A proline, its side chain looped back onto its own backbone, is the most distinctive residue at this site on a peptidoglycan endopeptidase from Sphingomonadaceae. It sits in a strand, with greasy and charged side chains nearby, and a 90-residue minibinder is modelled against this surface. Every structure and binding effect described here is a computed estimate, and none has been measured.

The target sequence is: MTNPFVDRARALVGTRFRPQGRSPETGLDCVGLALAVFGIRANAVRRDYRLRGAHGQELSREVLRFFRRVGKVAAAPGDLVISSVALDQLHLSIISDGAFVHADGRIGRVVETPGTPSWPCEGVYRRRVRGES

The starting binder is: NHGVEIFVFLRKYTAEETLFEVIIKAKSLEEAKEASRNIVRRLAENPPKFPDLQIDLGAVEPAGDGFKLDVWVFGGLLTEKEVEEIMEII

Co-folded model of the target and the binder:
């Protein structure tokens, strides 16, 4: 597998989970993991992002600044999946090879999970490449 | 299963989580990482038939003269048969 986003996501497995964490050295939450994998500077997004309540709408708008939406059936390694893990709570995962990588607060670490995210899918997104409008 | 020796130990066994410690007798980190990727593929292709289970793999890390990989299972207390099934897939 030569997908750079898969490679970056896998390299971050084992990183400490930290609520609102934005640095691999001190810890990541699911947003921080996505920023690190996709090369998005932490100061390009809101620092106090919450994945609950009305903040989910704001996250979706921010995602479209850096990603294009793709169809769920077209999901591929390296894509970002946004899932609904509760009525008002979102979770971000990166598709790897037959699996996904995500920051797991229960384990306290970034982990790789075989299969596809089991939570309802809110959307699948692909990182915009240079020269793509 | 994949050309390197693997040993699986049950390290924690509770209703809140089951933790398997996988010892990978590989000669390099890259070989051990490939073994981990193969474990991911086997689990993806042969999912345990238990609703609401989530199986999570950590990083491959040096351990003794080989490597270790932690595998967590969440979703309730596993039966002995379920533990055996997961160990065989790994």
């Amino acid at each position: 597998m030569t997908n750079p986003f898969v490679d970056r996501a896998r390299a971050l497995v084992g990183t400490r989970f930290r609520p609102q964490g934005r640095s691999p050295e001190t810890g990541l939450d699911c947003v921080g993991l996505a920023l690190a994998v996709f090369g998005i500077r932490a100061n390009a997004v809101r620092r106090d992002y919450r994945l609950r309540g009305a903040h989910g709408q704001e996250l979706s708008r921010e995602v479209l600044r850096f990603f294009r939406r793709v169809g769920k059936v077209a999901a591929a390694p390296g894509d970002l999946v946004i899932s609904s893990v509760a009525l008002d709570q979102l979770h971000l995962s990166i598709i790897s090879d037959g699996a996904f990588v995500h920051a797991d607060g229960r384990i306290g670490r970034v982990v790789e999970t075989p299969g596809t995210p089991s939570w309802p899918c809110e959307g699948v997104y692909r990182r915009r490449v240079r020269g793509e409008s | 299963n994949h050309g390197v020796e693997i040993f699986v130990f049950l390290r924690k066994y509770t209703a809140e989580e089951t933790l398997f410690e996988v010892i990978i007798k590989a000669k390099s980190l890259e070989e051990a990482k490939e073994a981990s990727r193969n474990i991911v593929r086997r689990l993806a292709e042969n999912p345990p038939k238990f609703p609401d289970l989530q199986i999570d793999l950590g990083a491959v890390e040096p351990a003794g003269d080989g490597f270790k990989l932690d595998v967590w299972v969440f979703g309730g207390l596993l039966t002995e048969k379920e533990v055996e099934e997961i160990m065989e897939i790994i």

The proline is the target's P114. The binder meets it with V40 and L43 from its first helix and L57 from its third strand, while W72 and F74 from its fourth strand lie against the target's I107. Each variant is built on the best design so far, called the reference, and compared with it.

In which direction does A to Y at position 59 shift affinity for the target? Downward; predicted affinity drops sharply. The binder's A59 sits in a loop with its methyl group against the target's V13. With tyrosine there, no reliable placement of the binder emerges, which suggests that the spot has too little room for a ring.

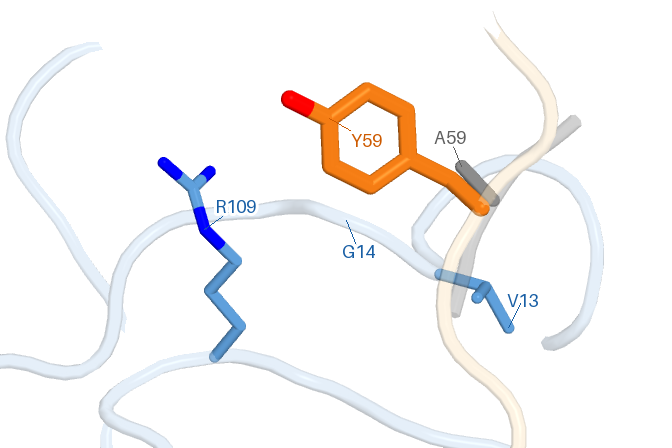
A to Y at position 59 beside V13 and G14, with the old side chain gray, the new one orange and target residues blue. These views use one predicted model apiece and draw its polar contacts as dashes; the text follows the consensus of the predictions, so the two can differ.

Is G to M at position 58 worth pursuing for binding? No, it is predicted to bind worse. The binder's loop glycine only grazes the target's V13, whereas methionine reaches the target's I107 and R109, and the binder's I55 settles against P114. The added contacts do not explain the loss; perhaps the loop needs the backbone freedom of glycine.

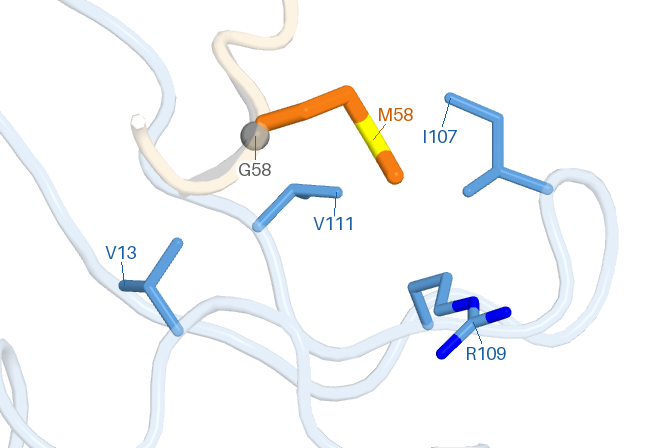
G to M at position 58, with the target's V13, I107 and R109.

Which binds more strongly, the reference or a variant with L to Y at position 57? The reference, by a wide predicted margin. The binder's L57 makes a backbone hydrogen bond with the target's E112, as paired strands do, and rests its side chain on P114. The tyrosine variant has no dependable binding position, so a long, flat ring may be a poor match for the space leucine fills.

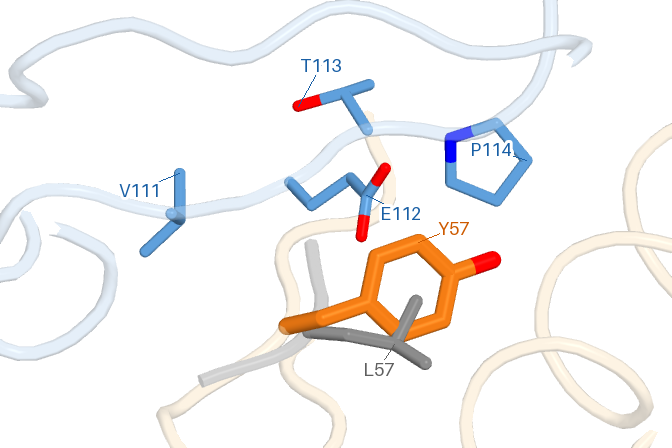
L to Y at position 57, overlaid on the earlier design's pose, with the target's E112 and P114.

Is R to A at position 37 an improvement? No, it is a predicted step backward. The binder's R37, in the first helix, lies against the target's R10, and alanine hardly reaches it. Two positive charges together look unfavorable, but arginines can stack, and that contact may be worth more than the repulsion costs.

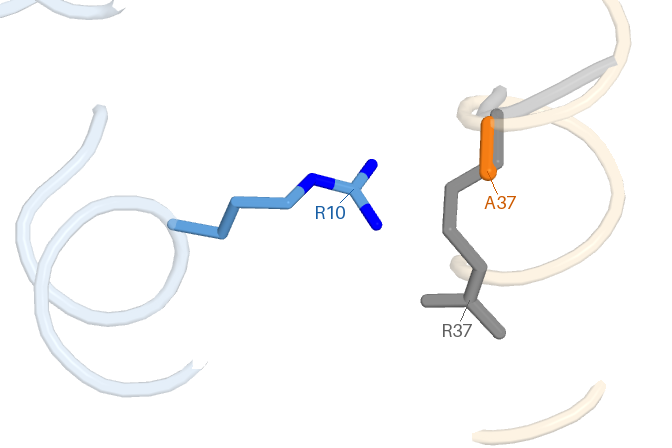
R to A at position 37, with the target's R10.

Where does a variant with E to A at position 31 and L to F at position 43 land relative to the reference? Above it in predicted binding, so both substitutions are carried forward. Both lie in the first helix. Position 31 makes no lasting contact with the target either way, while phenylalanine takes over leucine's place on P114. Aromatic rings often pair well with proline, which may explain a gain that comes even as the binder's R41 loses its salt bridge to the target's D97. Neither substitution is tested alone, so the credit cannot be assigned.

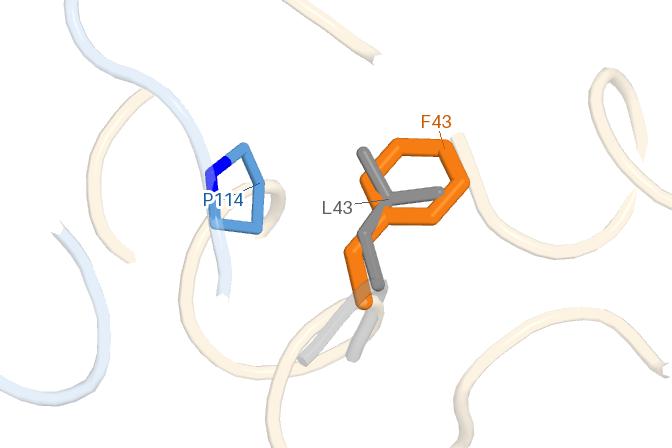
L to F at position 43, with the target's P114.

What happens to binding with A to S at position 44? It is expected to stay about the same, and the reference is kept. The binder's A44, in the first helix, touches the target's G98. Serine keeps that contact and adds a hydrogen bond to the glycine's backbone, while the binder's R37 parts from the target's R10. The changes may cancel, or the new bond may merely replace one with water.

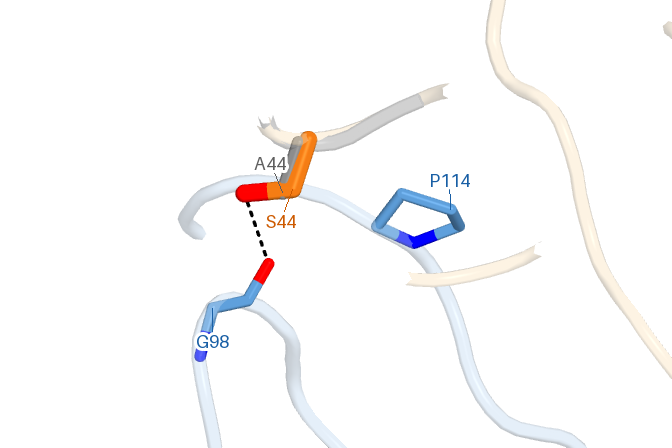
A to S at position 44, with the target's G98 and P114.

Which way does P to H at position 48 move affinity? Upward; predicted affinity rises, and this variant becomes the reference. Neither residue in this binder loop makes steady contact with the target, so the contacts offer no explanation. Removing proline's backbone restriction could help the binder settle, but that is conjecture.

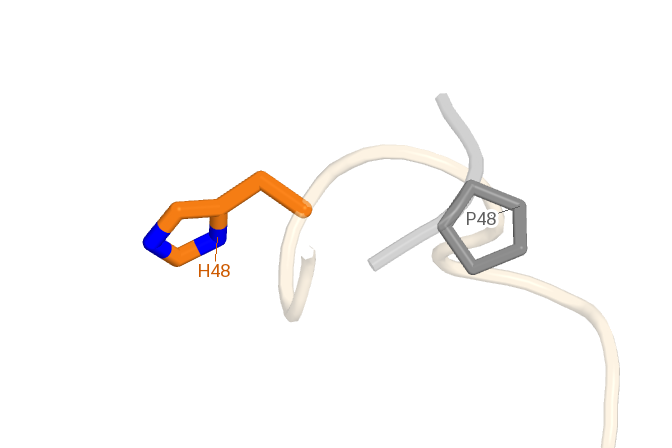
P to H at position 48, with the old binder overlaid on the new pose and no target residue near enough to draw.

Is it worth pursuing Q to L at position 54 together with A to I at position 59? No, predicted binding is far worse. In the reference, the binder's Q54 on the third strand lies against the target's T113, and A59 against V13. The variant cannot be placed with confidence. Leucine gives up a polar amide and isoleucine adds bulk where tyrosine fares badly, so either could be responsible.

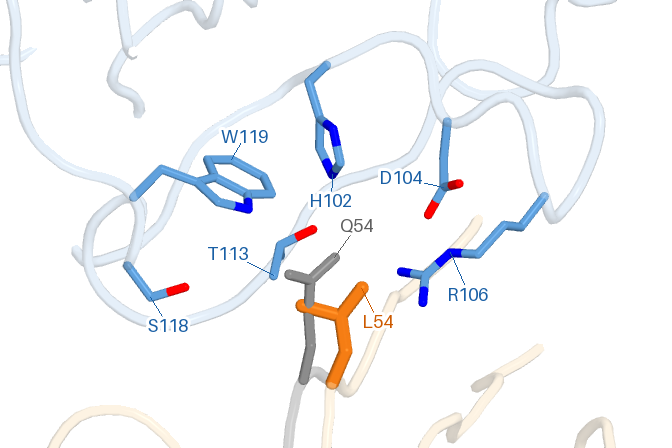
Q to L at position 54, with the target's D104, R106 and T113.

How does L to A at position 57 rank against the reference? The reference is predicted to bind far more strongly. Alanine preserves the backbone hydrogen bond to the target's E112 but no longer reaches P114. Strand pairing alone appears insufficient, and the binder probably needs leucine's side chain to fill the space beside the proline.

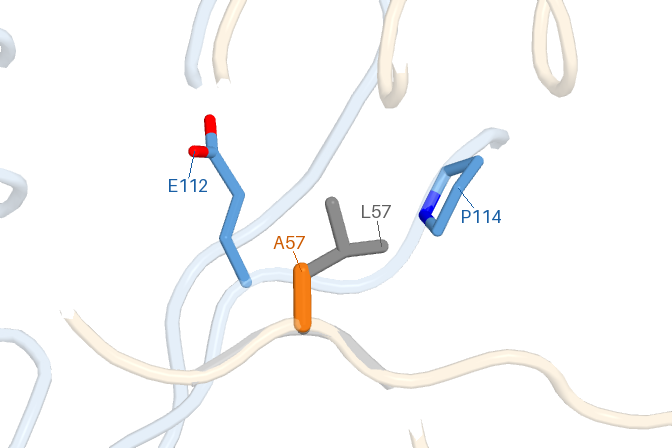
L to A at position 57, with the target's E112 and P114.

Does A to V at position 59 improve on the reference? No, it is a large step backward in modelled binding. Valine keeps alanine's contact with the target's V13 and also presses on G14. Since even this modest enlargement is costly, the extra contact probably reflects crowding, in keeping with the tyrosine and isoleucine variants.

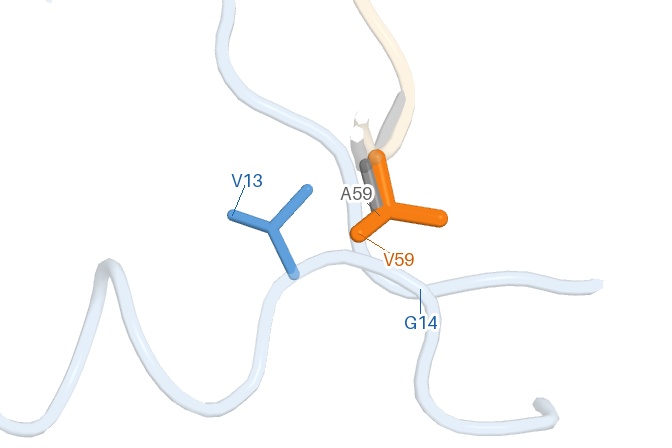
A to V at position 59, with the target's V13 and G14.

Where does W to I at position 72 land? Below the reference in predicted affinity. The binder's W72 spreads from the fourth strand over the target's I107 and V111, whereas isoleucine only brushes I107 and R109. This greasy patch seems to need a broad side chain to cover it.

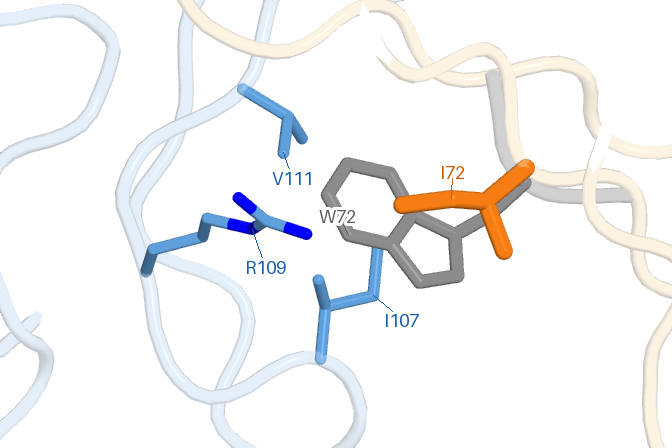
W to I at position 72, with the target's I107, R109 and V111.

What happens to binding with R to N at position 37 and I to M at position 55? It is predicted to go down. Asparagine gives up arginine's close contact with the target's R10, making only glancing contact with it and E112. Methionine, on the binder's third strand, skims the target's E112, T113 and P114 just as isoleucine does. The loss resembles that with alanine at position 37, although the methionine may contribute too.

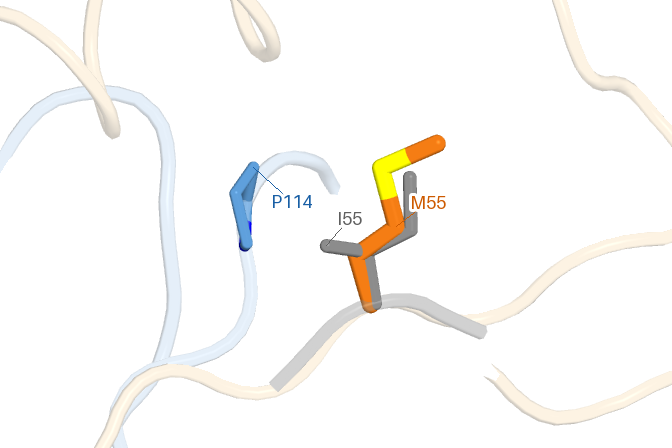
I to M at position 55, with the target's P114.

In which direction does affinity shift with D to G at position 56 and L to Y at position 57? Steeply downward, by prediction, with no trustworthy arrangement of the complex. The binder's D56 normally lies on the target's I107 and V111 and hydrogen bonds to T113, next to L57's contacts with E112 and P114. Glycine removes that side chain and may loosen the strand, but tyrosine is already very damaging alone, so glycine's share is unknown.

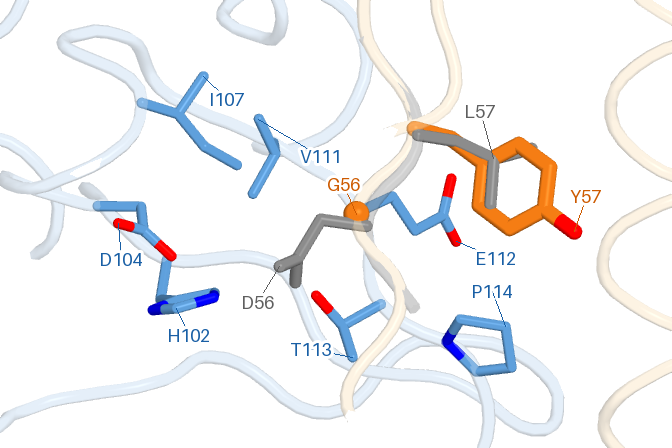
D to G at position 56 and L to Y at position 57, with the target's I107, V111, E112, T113 and P114.

Is a variant with V to M at position 40 and I to H at position 55 worth pursuing? No, it is expected to bind much worse. The binder's V40 touches the target's P114, and methionine extends that contact to A99 and E112. Histidine sits firmly against P114, which isoleucine only skims. Together they may overfill the space around the proline, though their effects cannot be separated.

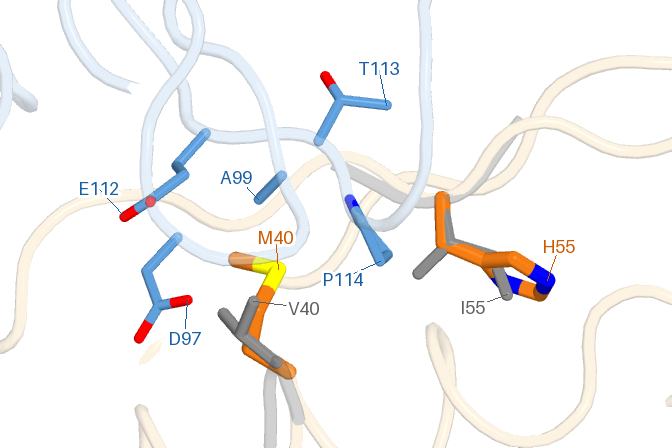
V to M at position 40 and I to H at position 55, with the target's A99, E112 and P114.

Which binds more strongly, the reference or a variant with D to N at position 56? The variant is predicted to be stronger, and it becomes the reference. The binder's aspartate sits close to another negative charge, the target's D104. Asparagine is nearly the same shape but neutral, and it keeps the contacts with I107 and V111 and the hydrogen bond to T113. The binder's Q54 also gains a hydrogen bond to the target's R106. The likely lesson is to remove a repulsion while preserving the fit.

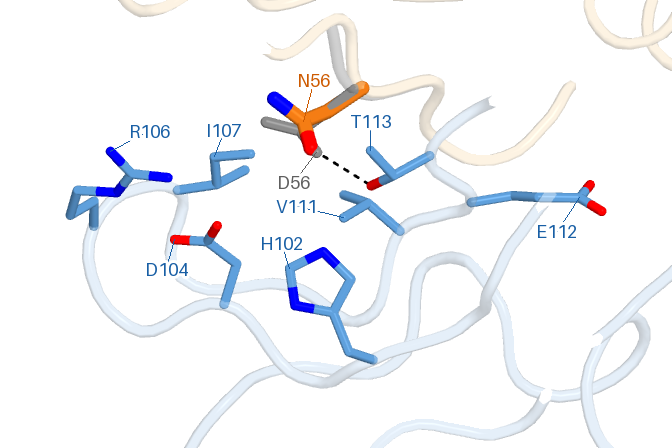
D to N at position 56, with the target's D104, R106, I107, V111 and T113.

Is L to Y at position 57 an improvement on this updated reference? No, it is a major predicted setback. Tyrosine here keeps both the backbone hydrogen bond to the target's E112 and the contact with P114, but the binder's V40 loses its contact with E112. The ring may be nudging the helix away, although so small a change in contacts does not fully explain the drop.

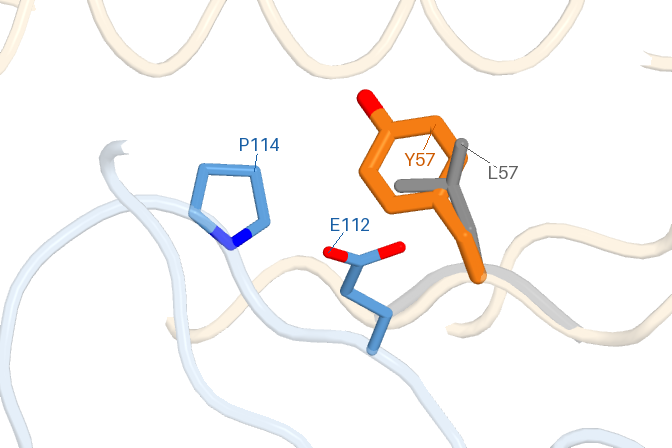
L to Y at position 57, with the target's E112 and P114.

Where does W to Y at position 72 land relative to the reference? Below it in computed binding. Tyrosine retains tryptophan's contacts with the target's I107 and V111 and adds R109. As with isoleucine, the smaller side chain may cover the hydrophobic patch less fully, so being aromatic does not seem to be enough.

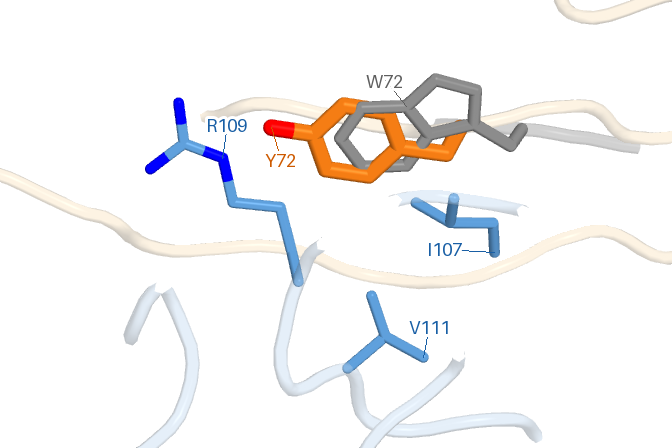
W to Y at position 72, with the target's I107, R109 and V111.

What happens to binding with A to R at position 44 and N to K at position 56? It is predicted to fall sharply. Arginine still touches the target's G98. Lysine forms a salt bridge with D104 and lies along I107, V111 and T113, but loses the hydrogen bond to T113. Elsewhere, the binder's E16 gains a hydrogen bond involving backbone with the target's R106, while its Q54 loses R106 and T113 and its V40 loses E112. One or both long side chains appear to disturb the fit more than the salt bridge can repay.

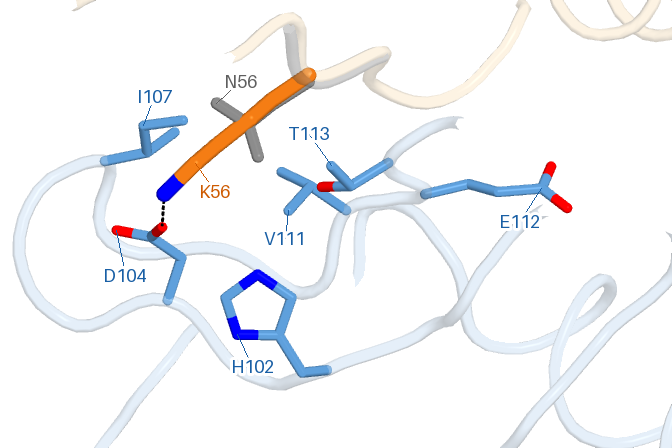
N to K at position 56, with the target's D104, I107, V111 and T113.

Which way does affinity move with A to M at position 44 and L to D at position 57? Far downward in the prediction, and the binder finds no convincing position. Methionine adds bulk where alanine meets the target's G98, and aspartate puts a charge where leucine covers P114, near the acidic E112. The other results at position 57 make aspartate a plausible cause, but methionine is not cleared.

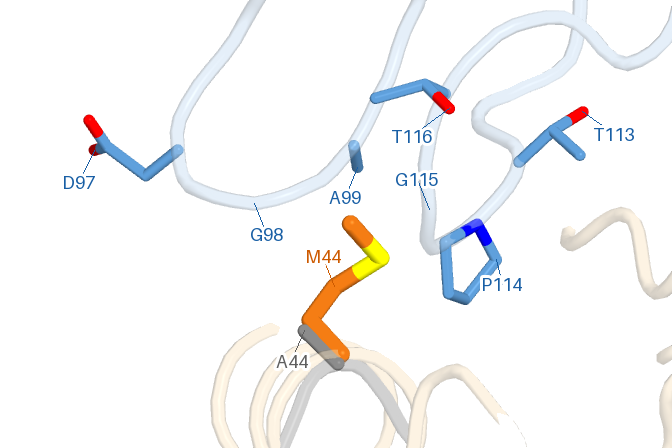
A to M at position 44, overlaid on the earlier design's pose, with the target's D97, G98 and P114.

The best design overall carries E to A at position 31, L to F at position 43, P to H at position 48 and D to N at position 56. It is predicted to bind far better than the starting binder, and its interface is modelled with confidence.

Its sequence is: NHGVEIFVFLRKYTAEETLFEVIIKAKSLEAAKEASRNIVRRFAENPHKFPDLQINLGAVEPAGDGFKLDVWVFGGLLTEKEVEEIMEII

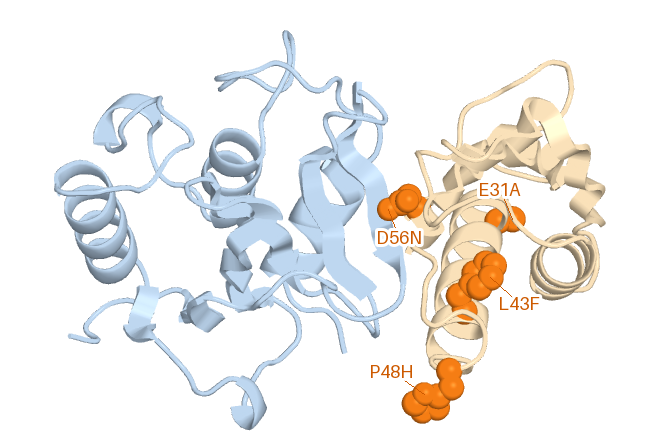
The final complex, with the target pale blue, the binder pale orange and the side chains that differ from the start as orange spheres.

The predictions favor a binder that pairs a strand with the target's E112 and fits closely around P114. Leucine at binder position 57 serves both roles, and every replacement tried fares far worse. Phenylalanine at 43 also covers the proline, though its benefit is seen only alongside alanine at 31. Against the target's I107 and V111, the predictions favor a broad tryptophan at 72 and a neutral asparagine at 56 that hydrogen bonds to T113 without repelling D104. The binder's Q54 and F74 meet the target's R106, and its V40 meets E112, but none of these is tested alone.

Small residues are favored at the edges: glycine at binder position 58, alanine at 59 against the target's V13, and alanine or serine at 44 against G98. Arginine at 37 and histidine at 48 are also preferred, although neither makes a firm contact in the final model. The things to avoid are extra bulk at 58 and 59, enlarging 40 and 55 together, a smaller side chain at 72 and probably a charge at 56. On this target, added contacts often come with weaker predicted binding, so the fit of a side chain appears to matter more than how much it touches.